# Designing a minibinder against cytochrome c

A lysine stands out from the last helix of our target, cytochrome c from a Gammaproteobacteria bacterium. It offers a binder a charged tip to pair with, a greasy stem to lean on and a backbone available for hydrogen bonding.

The target sequence: MADAKGDIAYRQGAFKVVGGHMSSMVAIMRGQVRQENFAMHAQGMADIAKVIPSVFPEGSGEGKTEALAKIWTDKAGFEKRVNDFTSAAEGLAAAASGGDMSQIGPAFRKLGGSCKGCQDNYREEH

The starting design, a 69-residue minibinder with three helices: PVVMYFGLDPENPESVAIARAMLDVLEAMNDINFAMPRHPLGSPERLALSREFDRLDAEFERLDAERRR

In silico complex, binder last:
């Protein structure tokens, strides 16, 4: 059945987008390069976060996938983790868009913590 | 400069050291987020990574408290 494979492939791609934005933002902060692009990466995190709630349709936990069945057996817990991620991504985007630069470090920490919280319980790479 | 991401004084050497340490912690935490899903849930490797993440998160908080003095 091809429908579950498509959903799995899509969300794997979405997670790679998340990882790319995170890595680029670290590189910008560390190397002090491409600083004008930080806000774009932070906004990209907020944008991809908007689709994350929808990429786990029922039945897409079958086959080769990084998603754990707990996503569908503990929907309330998973939804909380996704909301934490979305809120943290929006917070980082706000800090990066010219608000208070001093909040970028703390906001990035919060975003990383939300990523860990979700992966700790709901993701395993095969 | 790295200090600007944490609201620290770039002319104070102690602030520069703290900011660099805080960024080191953030980078290490990000690396753990990439590594964790490569290991089975419940495996010793994954549990160790989870504990190290939590240790780093606490270290960030300690550094953050230090900079507020």
């Amino acid at each position: 059945m091809a429908d579950a494979k498509g959903d799995i492939a899509y969300r794997q791609g979405a997670f790679k987008v998340v990882g790319g934005h995170m890595s680029s933002m670290v590189a910008i902060m560390r190397g002090q390069v491409r600083q004008e692009n930080f806000a774009m990466h932070a906004q990209g995190m907020a944008d991809i976060a908007k689709v994350i709630p929808s990429v786990f349709p029922e039945g897409s936990g079958e086959g080769k996938t990084e998603a754990l069945a707990k996503i569908w057996t503990d929907k309330a817990g998973f939804e909380k983790r996704v909301n934490d991620f979305t809120s943290a991504a929006e917070g980082l985007a706000a800090a990066a868009s010219g608000g208070d630069m001093s909040q970028i470090g703390p906001a990035f920490r919060k975003l990383g913590g939300s990523c860990k919280g979700c992966q700790d319980n709901y993701r395993e790479e095969h | 400069p790295v200090v600007m991401y944490f609201g620290l004084d770039p002319e104070n050497p102690e602030s520069v050291a703290i900011a660099r340490a805080m960024l080191d912690v953030l980078e290490a935490m990000n690396d753990i987020n990439f590594a964790m899903p490569r290991h089975p849930l419940g495996s010793p490797e994954r549990l160790a990574l989870s504990r190290e993440f939590d240790r780093l998160d606490a270290e960030f908080e300690r550094l953050d408290a230090e900079r507020r003095r």

All structures and binding outcomes here are computed, not measured. Each step mutates the binder and compares the result with the parent, the best design so far. Mutations carry forward only when they beat that parent.

Step 1. Asn33→Trp/Phe60→Asp sharply weakens predicted affinity. The binder's asparagine hydrogen-bonds to the backbone of target Gly112 and Lys116, whereas tryptophan gives up those bonds and reaches toward target Phe15 and Val18. The new aspartate forms a salt bridge with target Arg109, apparently too little to compensate.

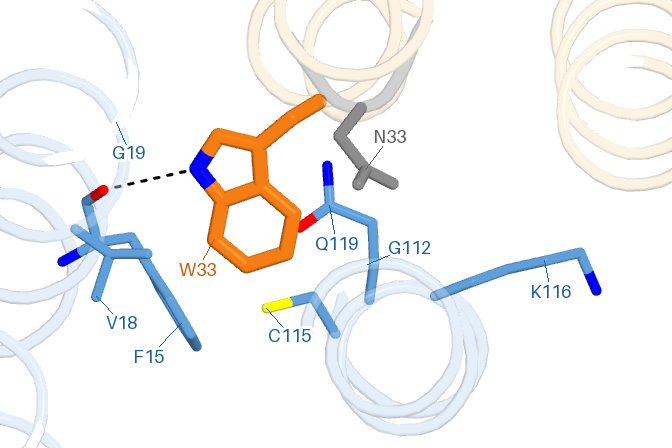
Asn33→Trp near target Phe15, Gly112 and Lys116, with the old side chain gray, the new one orange and target residues blue. Here and below, any dashes link polar atoms that lie close in one sampled model; the description keeps to bonds found in a majority of the models.

Step 2. With Leu26→Val/Glu27→Asp, modelled binding worsens. Both side chains get shorter. Aspartate keeps the salt bridge to target Arg30, while valine still touches target Phe108 and Arg109 but no longer reaches Gly105. Looser packing is a plausible cause.

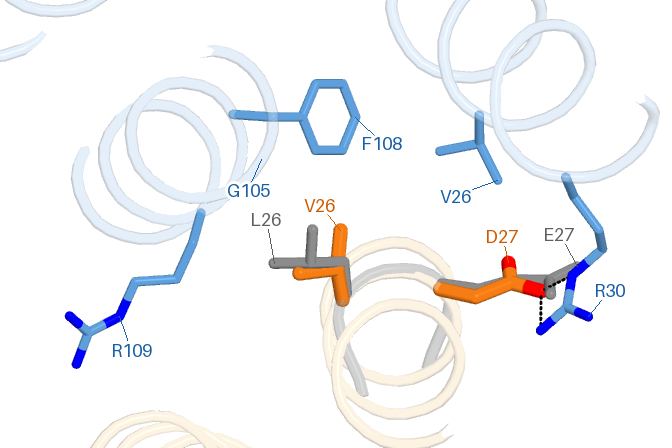
Leu26→Val/Glu27→Asp with target Val26, Arg30, Gly105, Phe108 and Arg109.

Step 3. Against the parent, the predicted outcome for Asn33→Leu/Pro37→Tyr/Leu41→His is a wash. Leucine stays beside target Gly112 and Lys116, but its side chain cannot hydrogen-bond to them. Tyrosine shifts a backbone bond from target Glu125 to His126, and histidine adds a bond to the backbone of target Asp120. Gains and losses may cancel.

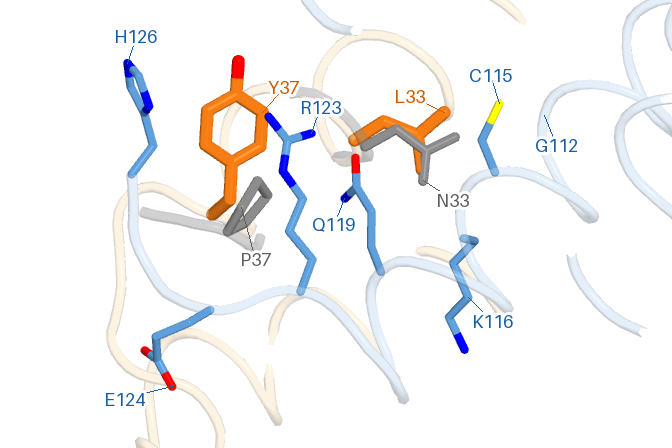
Asn33→Leu/Pro37→Tyr with target Gly112, Lys116, Gln119 and His126.

Step 4. Arg38→Ser/Ser50→Tyr lowers predicted affinity. Binder position 38 only grazes the target either way, which points to position 50. There, serine's hydrogen bonds to target Lys116 and Asp120 give way to simple packing, so a small hydroxyl seems to suit this charged pair better than a ring.

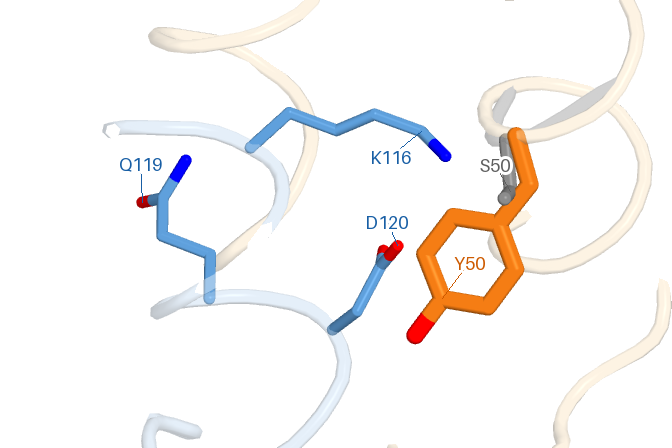
Ser50→Tyr with target Lys116, Gln119 and Asp120.

Step 5. For Asn33→Leu/Phe60→Lys, computed binding is far worse. The binder adopts a different pose, with its leucine against target Val26, Met29 and Arg30, and its lysine near the like charge of target Lys116. The same leucine is tolerated in step 3, so suspicion falls on the lysine, although the accompanying mutations differ.

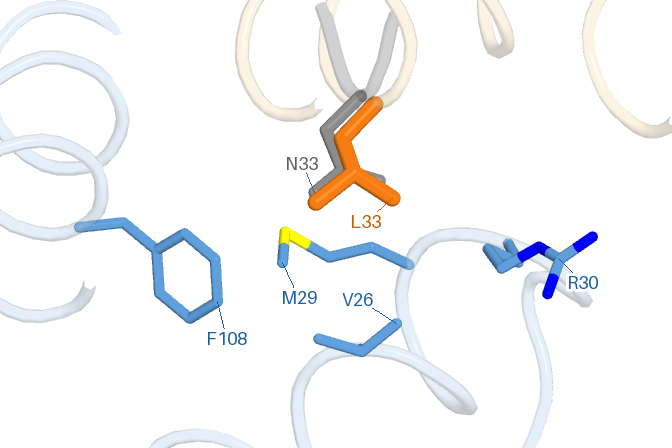
Asn33→Leu with target Val26, Met29 and Arg30, the old binder laid onto the new pose.

Step 6. The modelled result of Tyr5→His/Leu26→Glu is a loss. Histidine keeps tyrosine's contacts with target Met29 and Ile104 but misses Met101. Glutamate loses touch with target Gly105 and puts a charge beside target Phe108. Either change could weaken this largely nonpolar patch.

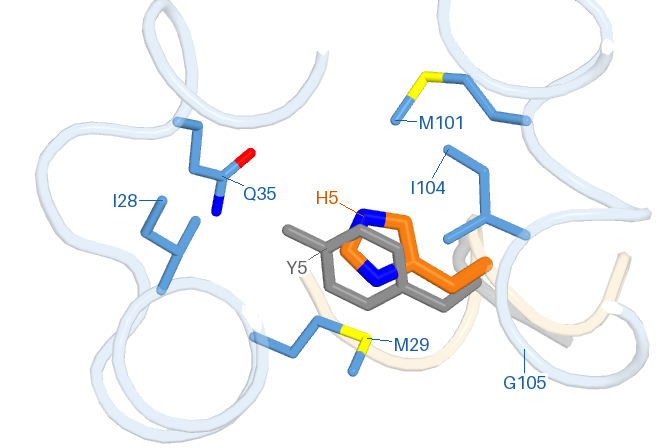
Tyr5→His with target Met29, Met101 and Ile104.

Step 7. Tyr5→Ala/Asn33→Tyr greatly reduces predicted affinity. Alanine is too short to reach target Met29 and Met101. The new tyrosine rests against target Met22, Cys115 and Gln119, without asparagine's bonds to the backbone of target Gly112 and Lys116. Both regions may contribute to the drop.

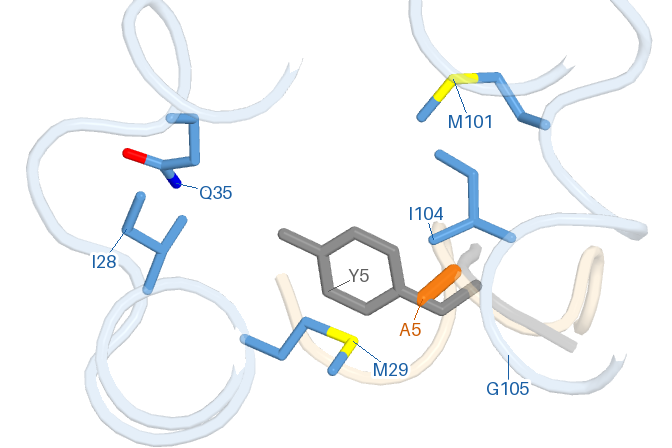
Tyr5→Ala with target Met29, Met101, Ile104 and Gly105.

Step 8. With Pro1→Val/Asn30→Ser/Glu61→Asp, binding is expected to worsen. The binder's first residue remains peripheral, and aspartate preserves the salt bridge to target Arg109. Serine only brushes target Val26, which asparagine packs against, making position 30 the most visible candidate for the cost.

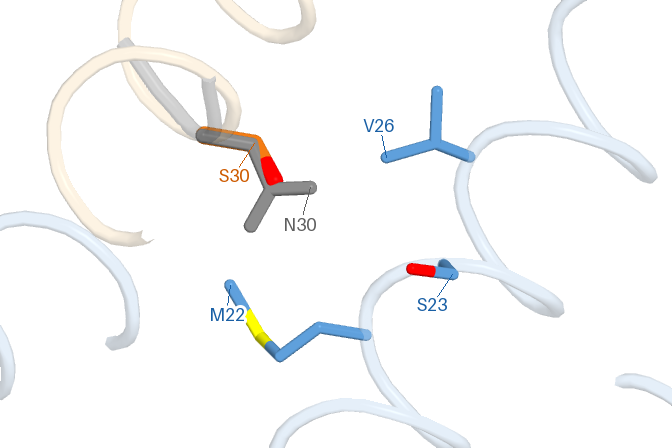
Asn30→Ser with target Met22, Ser23 and Val26.

Step 9. Relative to the parent, Asn33→Phe/Glu61→Asp is a predicted loss. Aspartate again pairs with target Arg109. Phenylalanine sits much as tyrosine does in step 7, against target Met22, Cys115 and Gln119. Ring packing here seems a poor exchange for asparagine's bonds to the target backbone.

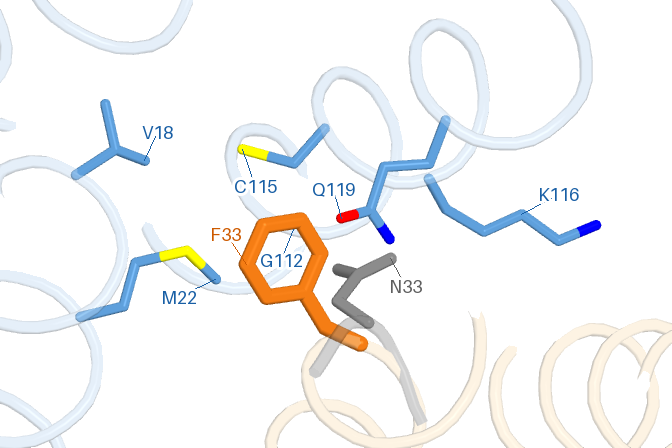
Asn33→Phe with target Met22, Gly112, Cys115 and Gln119.

Step 10. Arg20→Leu/Leu41→Met leaves predicted affinity about where it is. The new leucine hardly reaches target Arg30. Methionine keeps the contact with target Leu68 and the backbone bond to Glu124, and adds packing on target Asn121 and Glu124 with no evident benefit.

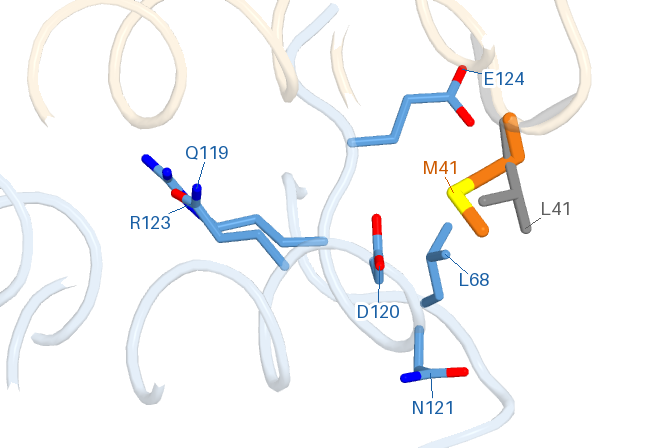
Leu41→Met with target Leu68, Asn121 and Glu124.

Step 11. With Pro1→Ser/Tyr5→Glu/Asp24→Ser, modelled binding holds. Binder Ser1 bonds through its backbone to target Gln32, and binder Ser24 replaces the salt bridge to target Arg30 with a hydrogen bond. Glutamate keeps none of tyrosine's steady contacts, and the remaining interface does not readily explain why that costs so little.

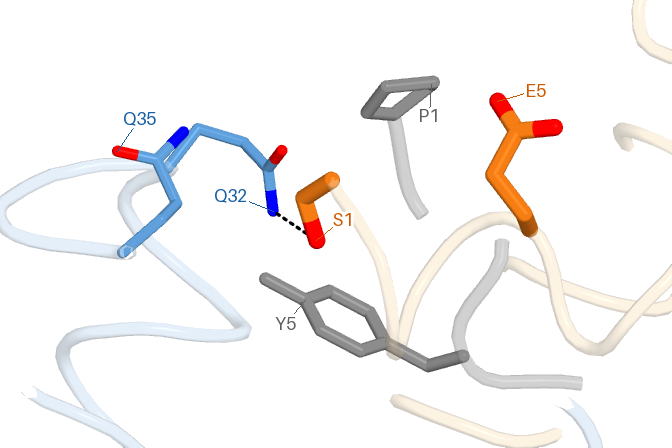
Tyr5→Glu/Pro1→Ser with target Gln32 and Gln35, the old binder laid onto the new pose.

Step 12. The computed outcome for Met4→Asp/Pro37→Thr is a gain, and this design becomes the parent. Where methionine merely skims the surface, aspartate settles against target Met101 and pairs backbone to backbone with target Ser102. Threonine moves a backbone bond from target Glu125 to His126, while binder Pro40 picks up target Glu125 and binder Asn33 adds a bond to target Gln119. Both ends of the interface may sit better, but neither mutation can take sole credit.

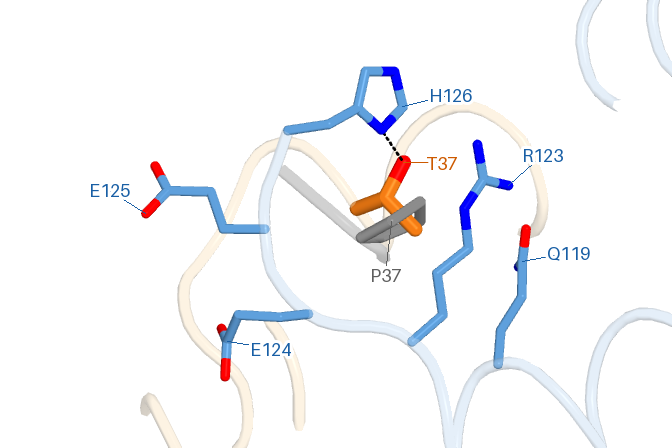
Pro37→Thr with target Arg123, Glu125 and His126.

Step 13. Asp24→Glu/Asn33→Gln/Phe53→Gln cuts predicted affinity steeply. Glutamate touches target Arg30 without forming the salt bridge. Binder Gln33 keeps the bond to the backbone of target Gly112 but not that of Lys116, and binder Gln53 gives up the ring's packing on target Gly112 and Gly113. Even the conservative swaps lose bonds, suggesting that length matters as well as chemistry.

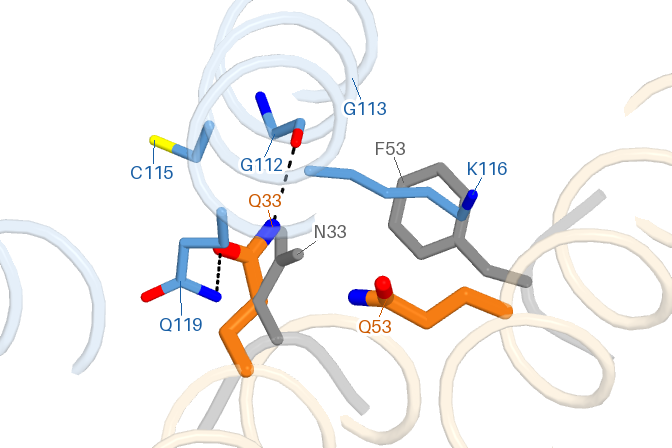
Asn33→Gln/Phe53→Gln with target Gly112, Gly113 and Lys116.

Step 14. With Val2→Ile/Leu8→Ala/Leu41→Tyr, modelled binding improves, and all three mutations carry forward. The parent's Leu41 makes only glancing contact, whereas tyrosine lies against target Ala67, Asp120 and Asn121. It also hydrogen-bonds to the backbone of target Asp120, while its own backbone bonds to target Glu124. Isoleucine firms up contact with target Gln32, and binder position 8 has no steady contact either way. Tyrosine looks the likeliest contributor, though it is not tested alone.

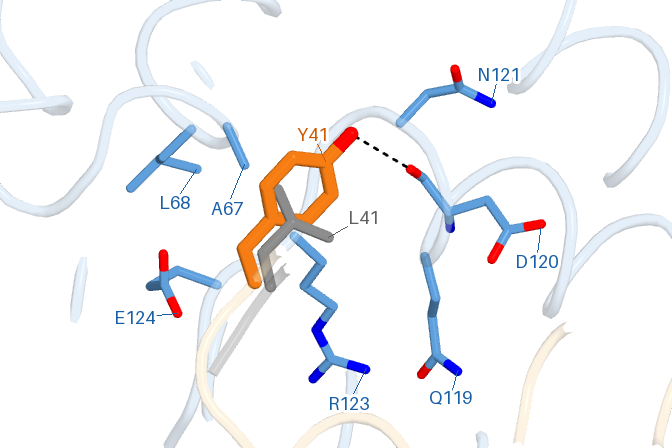
Leu41→Tyr with target Ala67, Asp120, Asn121 and Glu124.

Step 15. Compared with the new parent, Phe6→Val/Asp54→Glu is a predicted wash. Valine largely withdraws from target Gly105. Glutamate keeps the salt bridge to target Lys116 but approaches the like charge of target Asp120. New contacts from binder Val3 to target Gln32 and Gln35 may offset these costs.

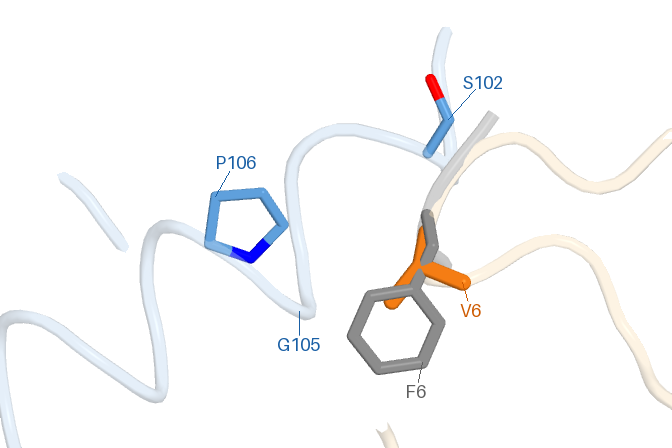
Phe6→Val with target Ser102, Gly105 and Pro106.

Step 16. Glu27→Lys/Asn33→Gly/Phe53→Leu severely weakens predicted affinity. Lysine replaces a salt bridge to target Arg30 with a neighbouring positive charge, and glycine makes no lasting contact. Leucine still touches target Lys116 but no longer covers Gly112 and Gly113. Any of these could hurt.

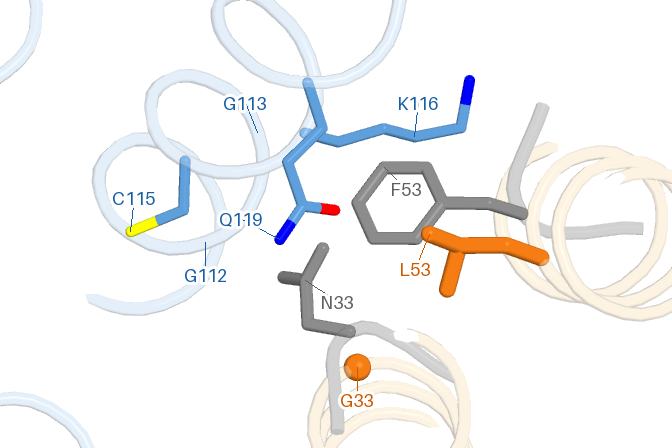
Asn33→Gly/Phe53→Leu with target Gly112, Gly113, Lys116 and Gln119.

Step 17. For Tyr5→Leu/Thr37→Pro/Tyr41→Leu, computed binding worsens. Binder Leu5 loses the contact with target Met101 and the backbone bond to target Gly105. The other mutations restore starting residues, removing hydrogen bonds to target His126, Asp120 and Glu124. That fits a useful role for binder Thr37 and Tyr41 without isolating either.

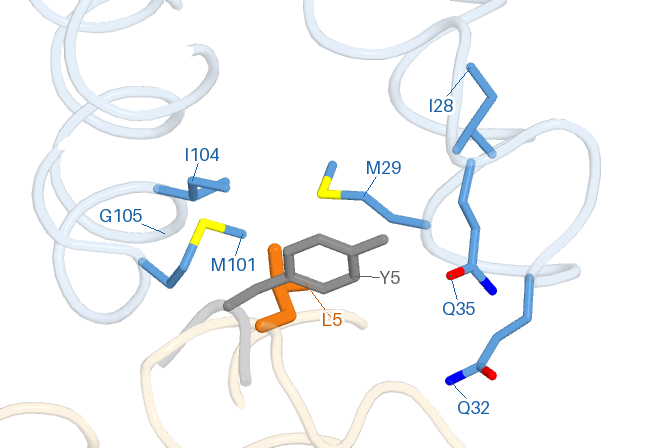
Tyr5→Leu with target Met29, Met101, Ile104 and Gly105.

The best design overall comes from step 14. It carries Val2→Ile/Met4→Asp/Leu8→Ala/Pro37→Thr/Leu41→Tyr, has a confidently modelled interface and is predicted to bind far better than the start.

Its sequence: PIVDYFGADPENPESVAIARAMLDVLEAMNDINFAMTRHPYGSPERLALSREFDRLDAEFERLDAERRR

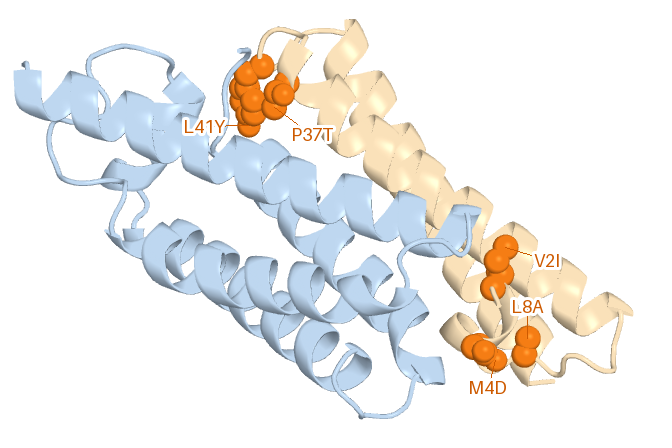
The final complex, with the target pale blue, the binder pale orange and side chains that differ from the start as orange spheres.

So what does this target want? At the centre, the predictions favor a close fit to the backbone around target Gly112, Gly113 and Lys116. Binder Asn33 supplies hydrogen bonds there, and binder Phe53 lays a flat ring over the glycines. Every design that replaces Asn33 fares worse except one with leucine, though all carry other mutations too.

Around that centre, the favored designs meet the target's positive charges with acids: binder Asp24 and Glu27 for target Arg30, binder Asp57 and Glu61 for target Arg109, and binder Asp54 for target Lys116. They also keep the binder's small, polar Ser50 and the packing of its Leu26 and Asn30. Binder Tyr5 covers a methionine-rich patch, although one design does as well without it.

At the edges, the predictions favor binder Asp4 together with Thr37, each pairing with the target backbone, and Tyr41 together with Ile2 and Ala8. They argue against aromatic rings at binder positions 33 and 50, lysines at 27 and 60, and shorter side chains at 26 and 30.